Engineer: What surface of the target does the binder cover?

Analyst: The target is a HicB family antitoxin from a type II toxin-antitoxin system of Legionellaceae. The site spans a sheet with its adjoining loops and the side of a helix, mixing charged, polar and hydrophobic residues. All structures and outcomes here are computed, so the binding verdicts come from predicted interfaces and not from measurements.

Engineer: The target sequence is: MNPMKLTAVIEQDEFGFSAYIEQISGINTQGDDLNEVRDNLKEALSIIADIKGIHDYKITKEVIIDKSSSIHQTSRES

The starting design, an 81-residue minibinder, is: SRIKRIIDEAHEELSKESPDKEKVKRIHDEATEVFEELEKKEDITRLERLFILFAGNLRRAAESARSKEFLIGFVEILRAN

Backbone model:
């Protein structure tokens, strides 16, 4: 099986965190901290993927973009 | 139902070329009331959980044009289900 490989994009600004799945539109969330936004994104992904009939997928990459005080990016592989 | 009305109202406003940020905020306030009611239920459905996530996203849409585009896809999924 070749699971659909997904990238989580997480953006931080002075108001909090937002995150979305790059490859599937409509899957986006917010949170007050990094763990919260990750959990929310995974829950939204689980629900929306099921609705769309996508059952074989995996988040294989996470990109963290920090916009809060200076431009500053962190890439993380999962 | 109240959830359906909130979703329909959000869809209409977010589909506009230039959504009114003040109206989007009011829709978020309504969604927050429903969110608080849903928190009291033990057996909420997956769609109700998705609505809770939508309510959080709506606050950010009131502050940013970019979030509107991601929100409209979310709203369309909620309306279809």
């Amino acid at each position: 099986m070749n699971p659909m490989k997904l990238t989580a994009v997480i953006e931080q600004d002075e108001f909090g965190f937002s995150a979305y799945i790059e490859q599937i539109s409509g899957i986006n969330t917010q949170g007050d901290d990094l763990n919260e936004v990750r959990d929310n994104l995974k829950e939204a992904l689980s629900i929306i993927a099921d609705i769309k009939g996508i059952h074989d997928y995996k988040i294989t990459k996470e990109v963290i973009i920090d916009k809060s005080s200076s431009i500053h990016q962190t890439s993380r592989e999962s | 139902s109240r959830i359906k009305r909130i979703i329909d109202e959000a869809h209409e406003e977010l589909s506009k070329e230039s959504p009114d940020k003040e109206k989007v905020k009011r829709i978020h306030d309504e969604a927050t009331e429903v969110f608080e009611e849903l928190e009291k239920k033990e057996d909420i459905t997956r769609l109700e959980r998705l609505f809770i996530l939508f309510a959080g996203n709506l606050r950010r849409a009131a502050e940013s044009a970019r979030s509107k585009e991601f929100l409209i896809g979310f709203v369309e999924i909620l309306r279809a289900n």

Mutations are always in the binder, and each design is compared with the reference, the best so far. What happens with Arg49 to Tyr, Arg60 to Met and Glu63 to Asp, all in helix 3?

Analyst: This design is less likely to bind, by the model. Neither it nor the starting design docks in a reliable position, so there are no contacts to explain the drop. The start remains the reference.

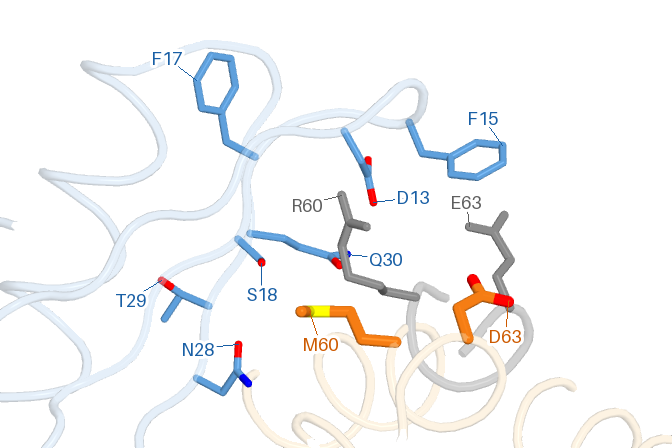
Arg60 to Met and Glu63 to Asp near target Asp13, Phe15 and Gln30, with old side chains gray, new ones orange and target residues blue. Dashes in these pictures mark polar contacts in a single prediction; the text counts only contacts that most of the models share.

Engineer: What about Asn57 to Leu in helix 3, with Asn81 to Ile at the C-terminus?

Analyst: Predicted binding is about the same. Both mutations swap an amide for a hydrocarbon, but the binder's placement is still uncertain, and neither is kept.

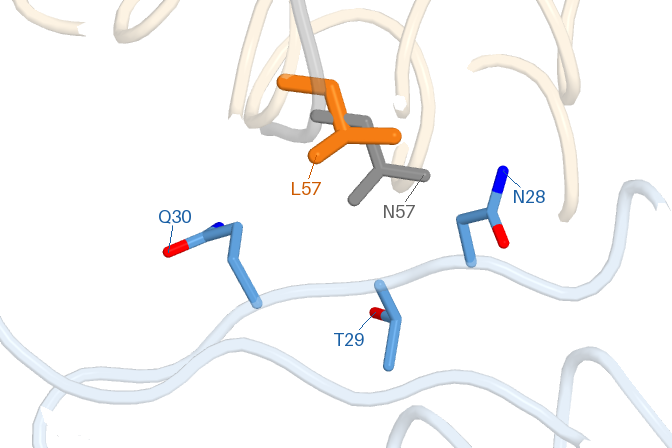
Asn57 to Leu beside target Asn28, Thr29 and Gln30.

Engineer: And Glu63 to Tyr in helix 3, with Phe70 to Arg in helix 4?

Analyst: The modelled interface improves, and a definite pose emerges. Tyr63 rests against target Phe15. Arg70 forms a salt bridge with target Glu11, lies against Tyr20 and makes a backbone hydrogen bond with Asn28, though it is also near the positive Lys67. Arginine plausibly suits this patch because its flat, charged tip can serve both an acid and an aromatic ring. The mutations share the credit and enter the reference.

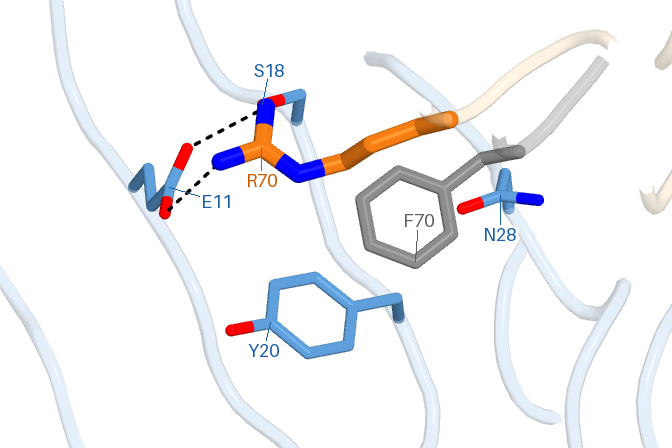
Phe70 to Arg among target Glu11, Ser18, Tyr20 and Asn28.

Engineer: What do Gly56 to Pro and Asn57 to Gln in helix 3 do, together with Arg66 to Glu in helix 4?

Analyst: They bring a large predicted gain. Pro56 sits against target Gln30, which glycine only grazed. Gln57 keeps the hydrogen bond to the backbone of target Asn28 and the packing on Asn28 and Thr29, and extends to Gln30. Glu66 trades a salt bridge with target Asp13 for one with Lys67, at the price of being near the negative Glu11.

Elsewhere, binder Arg59 meets target Phe15, while binder Leu50 leaves target Ala44. Fuller coverage of Gln30 may explain the gain, but the effects cannot be separated. All three mutations carry forward.

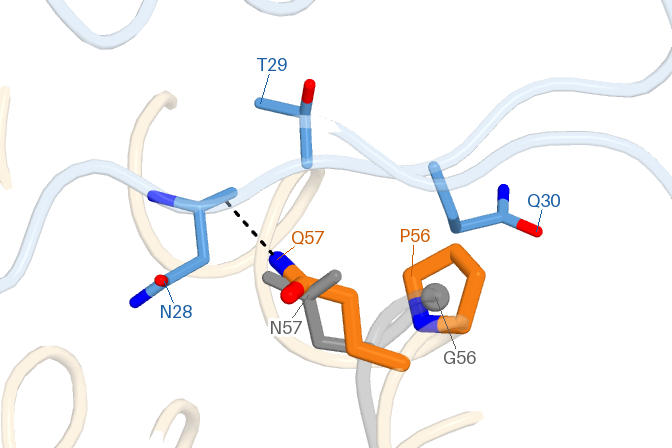
Asn57 to Gln and Gly56 to Pro beside target Asn28, Thr29 and Gln30.

Engineer: How does Phe35 to Ala, in helix 2, fare?

Analyst: It is predicted to boost binding, and it joins the reference. Neither side chain has a lasting contact with the target, although binder Leu50 regains target Ala44. Removing a bulky ring might let the binder's helices settle differently, but the contacts do not establish that.

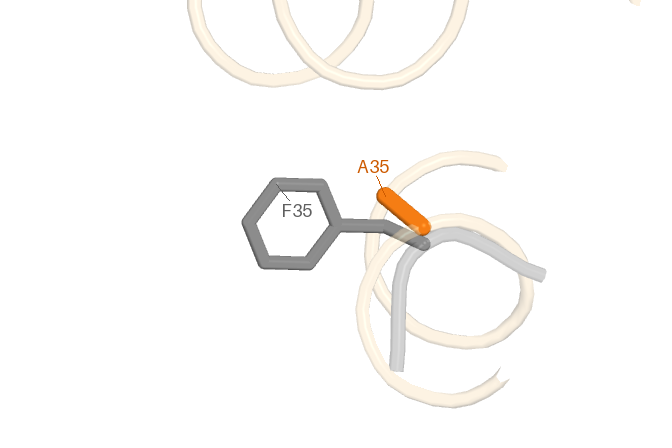
Phe35 to Ala, with no target residue close enough to be drawn.

Engineer: Then Arg60 to Asp in helix 3, with Phe74 to Tyr in helix 4?

Analyst: The modelled interface deteriorates, so the reference stays. Arg60 had a salt bridge with target Asp13, packing on Phe15 and Ser18, and hydrogen bonds to Gln30 and the Phe17 backbone. Asp60 loses all this and puts a negative charge near target Asp13. Binder Tyr63 also comes off target Phe15. Since Tyr74 touches target Asn28 as phenylalanine did, the charge reversal is the likelier cause.

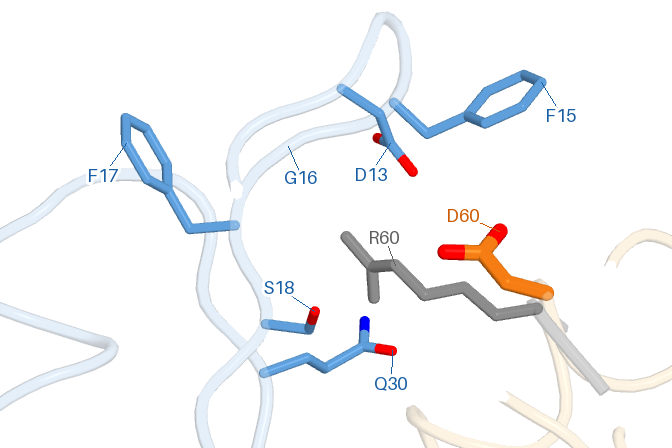
Arg60 to Asp near target Asp13, Phe15, Phe17, Ser18 and Gln30.

Engineer: Suppose we take Pro56 to Gly and Gln57 to Ser.

Analyst: That is expected to be a much weaker binder, and it is set aside. Gly56 makes a backbone hydrogen bond with target Gln30, and Ser57 still bonds to the Asn28 backbone, but their packing along target Asn28, Thr29 and Gln30 disappears. Binder Arg70 loses its backbone bond with target Asn28, while binder Ile77 picks up target Ile51. Hydrogen bonds alone apparently cannot replace side chains that cover this strand.

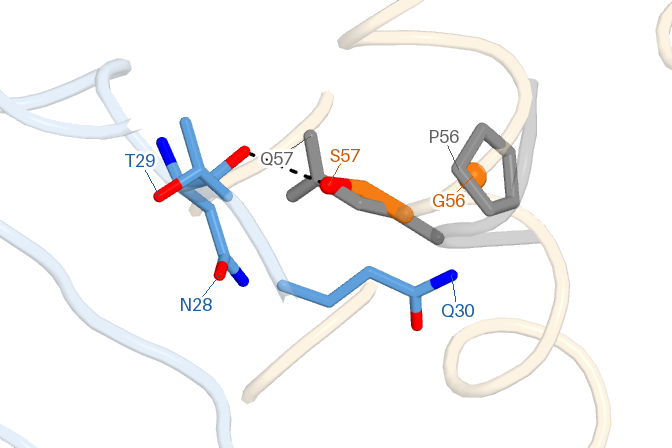
Gln57 to Ser and Pro56 to Gly beside target Asn28, Thr29 and Gln30.

Engineer: What of Ser67 to Phe in helix 4, with Asn81 to Gln?

Analyst: The design is more likely to bind, by the model, and becomes the reference. Ser67 had no consistent partner, whereas Phe67 reaches target Ser18. Gln81 touches target Ile51 as asparagine did. Binder Gln57 and Arg70 gain hydrogen bonds to target Asn28, and Arg70 takes over from Gln57 in packing there. Binder Arg49 and Leu50 lose packing on target Glu43 and Ala44, respectively. The ring may fill space above the small serine, though it is not tested alone.

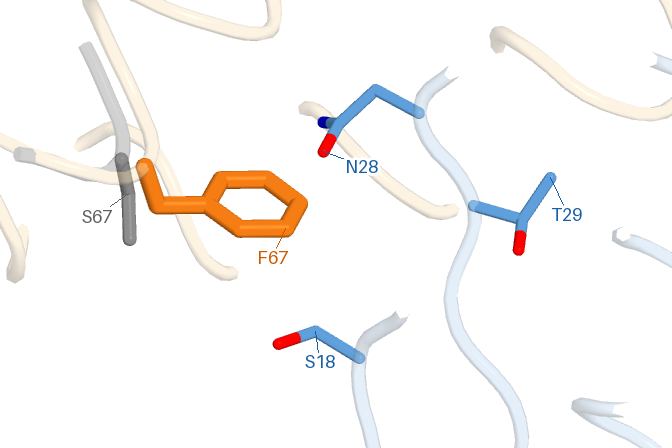
Ser67 to Phe near target Ser18, Asn28 and Thr29.

Engineer: And Arg46 to Lys in helix 3, with Glu66 to Asp?

Analyst: The prediction hardly moves, and the reference is unchanged. Lys46 stays against target Ile47 but lacks arginine's salt bridge with Asp50. The shorter Asp66 only brushes target Lys67, giving up that salt bridge but also escaping Glu11. Binder Arg60 gains a hydrogen bond to the backbone of target Phe15. Either those salt bridges matter little or the changes offset each other.

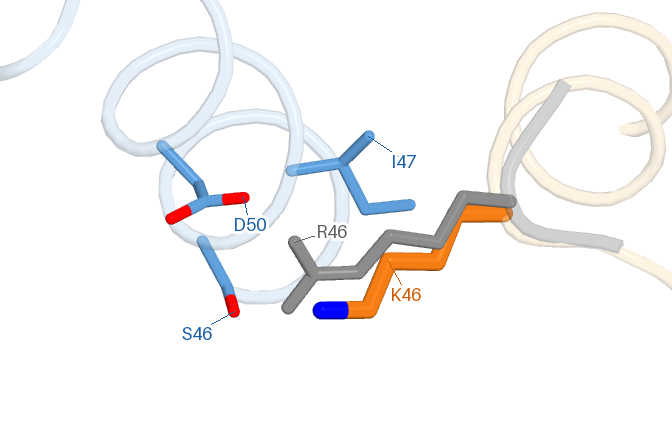
Arg46 to Lys beside target Ser46, Ile47 and Asp50.

Engineer: How about Ile44 to Lys, in the loop before helix 3, with Arg46 to His?

Analyst: This pair yields a predicted gain and is carried forward. Position 44 makes no sustained target contact either way. His46 keeps target Ile47, adds Ile51 and replaces the salt bridge to Asp50 with a hydrogen bond. Binder Arg60 again bonds to the target Phe15 backbone, and binder Phe74 leaves target Asn28. A compact polar ring may fit this partly greasy spot better than arginine or lysine, but Lys44 could contribute indirectly.

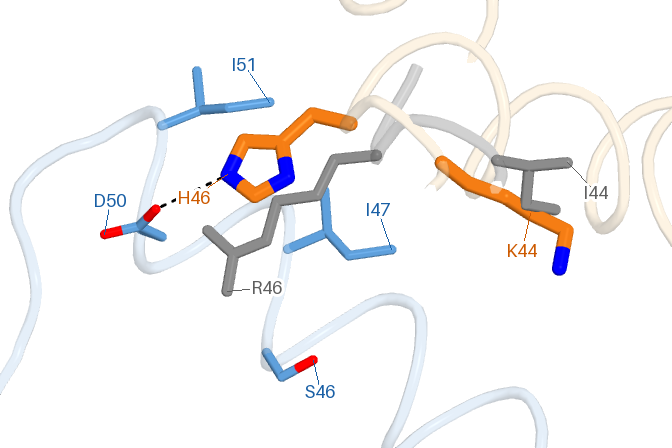
Arg46 to His and Ile44 to Lys, with target Ser46, Ile47, Asp50 and Ile51.

Engineer: What follows from Glu66 to Lys and Leu71 to Phe, both in helix 4?

Analyst: Modelled binding stays roughly level, so neither is adopted. Lys66 faces target Lys67 with a like charge where glutamate had a salt bridge, but the clash with Glu11 goes. Phe71, like leucine, just skims target Asn28. Binder Phe67 and Phe74 gain packing on target Gln30 and Gly26, while binder Arg60 and Arg70 lose it on Gln30 and Asn28. With opposite target charges nearby, position 66 seems to tolerate either sign.

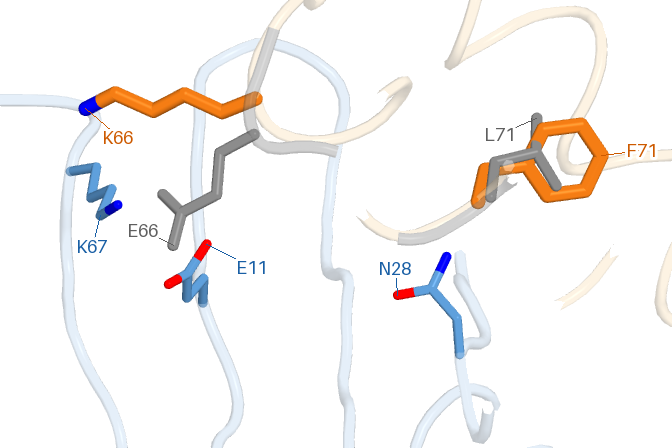
Glu66 to Lys and Leu71 to Phe, with target Glu11, Asn28 and Lys67.

Engineer: And Phe67 to His with Arg70 to Glu?

Analyst: The modelled interface deteriorates sharply, and the reference holds. His67 scarcely reaches target Asp13 and Ser18. Glu70 loses the salt bridge with target Glu11 and the hydrogen bond to Asn28, and makes only glancing contact with Tyr20 and Asn28. Binder Gln57 trades a hydrogen bond to target Asn28 for packing, and binder Arg60 settles against target Phe15. Helix 4 appears to lose much of its hold on the sheet.

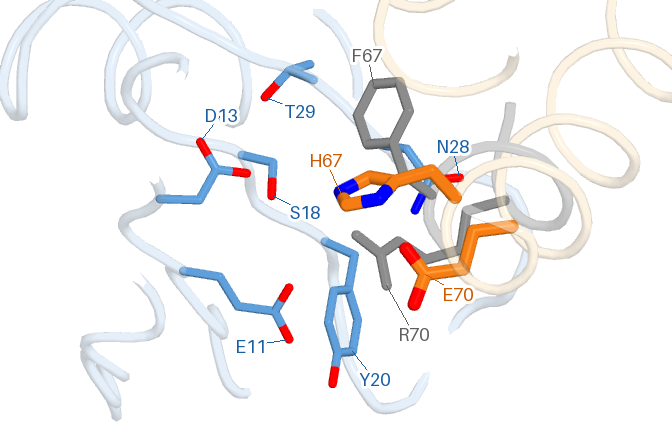
Arg70 to Glu and Phe67 to His near target Glu11, Asp13, Ser18, Tyr20 and Asn28.

Engineer: Take Pro56 to Glu, Arg70 to Asn and Phe74 to Asn. What happens?

Analyst: There is a large predicted loss, and the binder shifts on the target. Glu56 gives up target Gln30 and lies near the like-charged Glu36. Asn70 retains only packing on target Asn28. Asn74 leaves target Ile48, where the reference's phenylalanine sits, to touch Asn28 and bond to its backbone. Binder Gln57 and Arg60 also lose hydrogen bonds. With so much changed, no single mutation can be blamed, and none is kept.

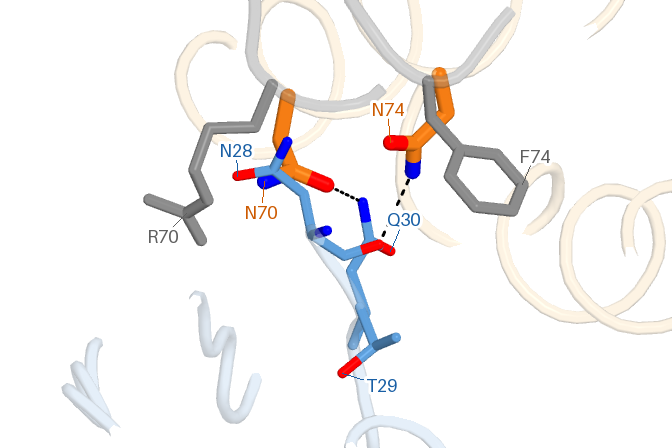
Arg70 to Asn and Phe74 to Asn near target Asn28, Thr29 and Gln30, with the old binder laid onto the new pose.

Engineer: What about Glu66 to His with Arg70 to Lys?

Analyst: They are predicted to diminish binding and are dropped. His66 exchanges the salt bridge with target Lys67 for packing and a hydrogen bond on Glu11. Lys70 still lies on target Tyr20 but loses Glu11 and Asn28, even as binder Phe67 and Phe74 pick up target Gln30 and Asn28. This suggests that positive charge is not enough at position 70, where arginine's branched tip can engage several partners.

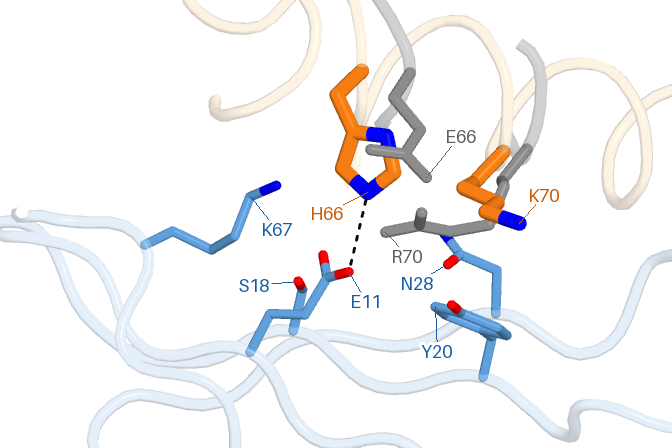
Arg70 to Lys and Glu66 to His among target Glu11, Tyr20, Asn28 and Lys67.

Engineer: And Phe67 to Val with Arg70 to Ser?

Analyst: By the model, this design is far less likely to bind, so the reference stands. Val67 falls short of target Ser18, and Ser70 is left with just a backbone hydrogen bond to target Asn28. Binder Gln57 again swaps a hydrogen bond to Asn28 for packing, and binder Arg60 touches target Phe15. Both new side chains are probably too short to span the gap to the sheet.

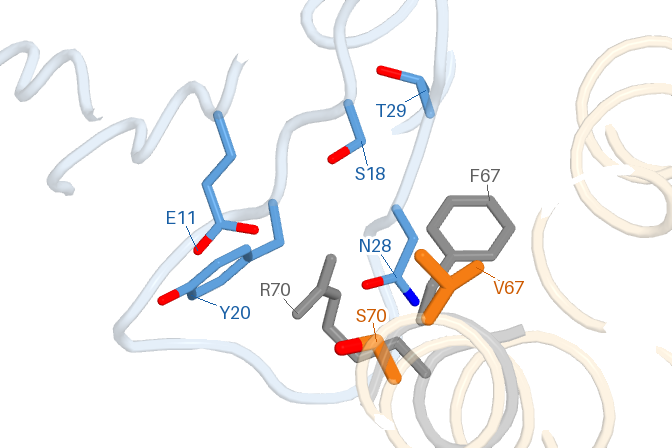
Arg70 to Ser and Phe67 to Val near target Glu11, Ser18, Tyr20 and Asn28.

Engineer: How do Arg49 to Leu and Phe74 to Gln fare?

Analyst: The result is expected to be a weaker binder, and neither is retained. Leu49 keeps target Ile47 but cannot form arginine's salt bridge with Glu43. Gln74 abandons target Ile48, resting on Gly26 and bonding to the backbones of Gly26 and Asn28. Binder Leu50 loses target Ile47, and binder Arg70 loses target Asn28, while binder His46 adds packing on target Asp50. The new polar contacts seem not to repay the lost charge pair and packing.

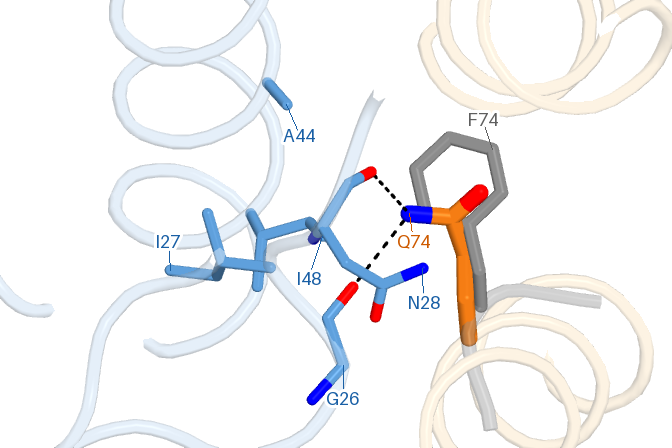
Phe74 to Gln among target Gly26, Asn28, Ala44 and Ile48.

Engineer: Which design is best overall?

Analyst: The reference reached with Ile44 to Lys and Arg46 to His. It also carries Ala35, Pro56, Gln57, Tyr63, Glu66, Phe67, Arg70 and Gln81. Its interface is modelled with confidence, and it is expected to be a much stronger binder than the start.

Its sequence is: SRIKRIIDEAHEELSKESPDKEKVKRIHDEATEVAEELEKKEDKTHLERLFILFAPQLRRAAYSAEFKERLIGFVEILRAQ

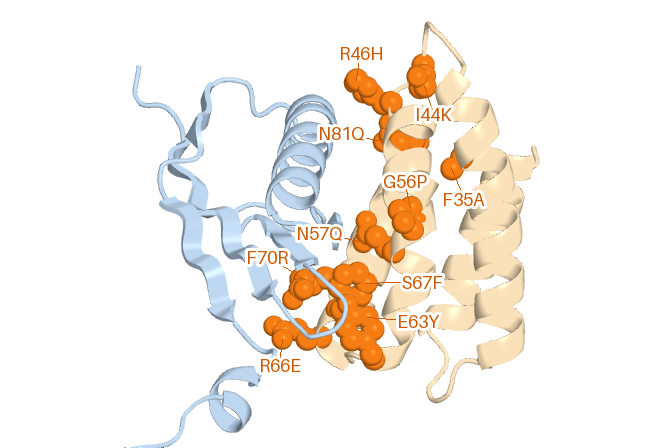
The whole final complex, with the target pale blue, the binder pale orange and side chains that differ from the start as orange spheres.

Engineer: So what does this target want from a binder?

Analyst: On the sheet and its loops, the predictions favor long or bulky side chains. Binder Arg70 links target Glu11, Tyr20 and Asn28, and every design that replaces it fares worse, though always alongside other mutations. Binder Pro56 and Gln57 cover the strand around target Gln30, Arg60 supplies hydrogen bonding near the acidic loop, and aromatic rings at 63 and 67 meet target Phe15 and Ser18.

On the target's helix, they favor hydrophobic packing with polar edges. Binder Leu50, Leu53, Phe74 and Ile77 cover the patch formed by target Ala44, Ile47 and Ile48, while binder His46 and Arg49 pair with target Asp50 and Glu43. Binder position 66 looks permissive, and alanine is preferred to phenylalanine at 35, away from the interface.

The predictions argue against acids at binder positions 56, 60 and 70, small side chains at 57, 67 and 70, and polar replacements for Phe74, bearing in mind that each appears only in combination with other changes.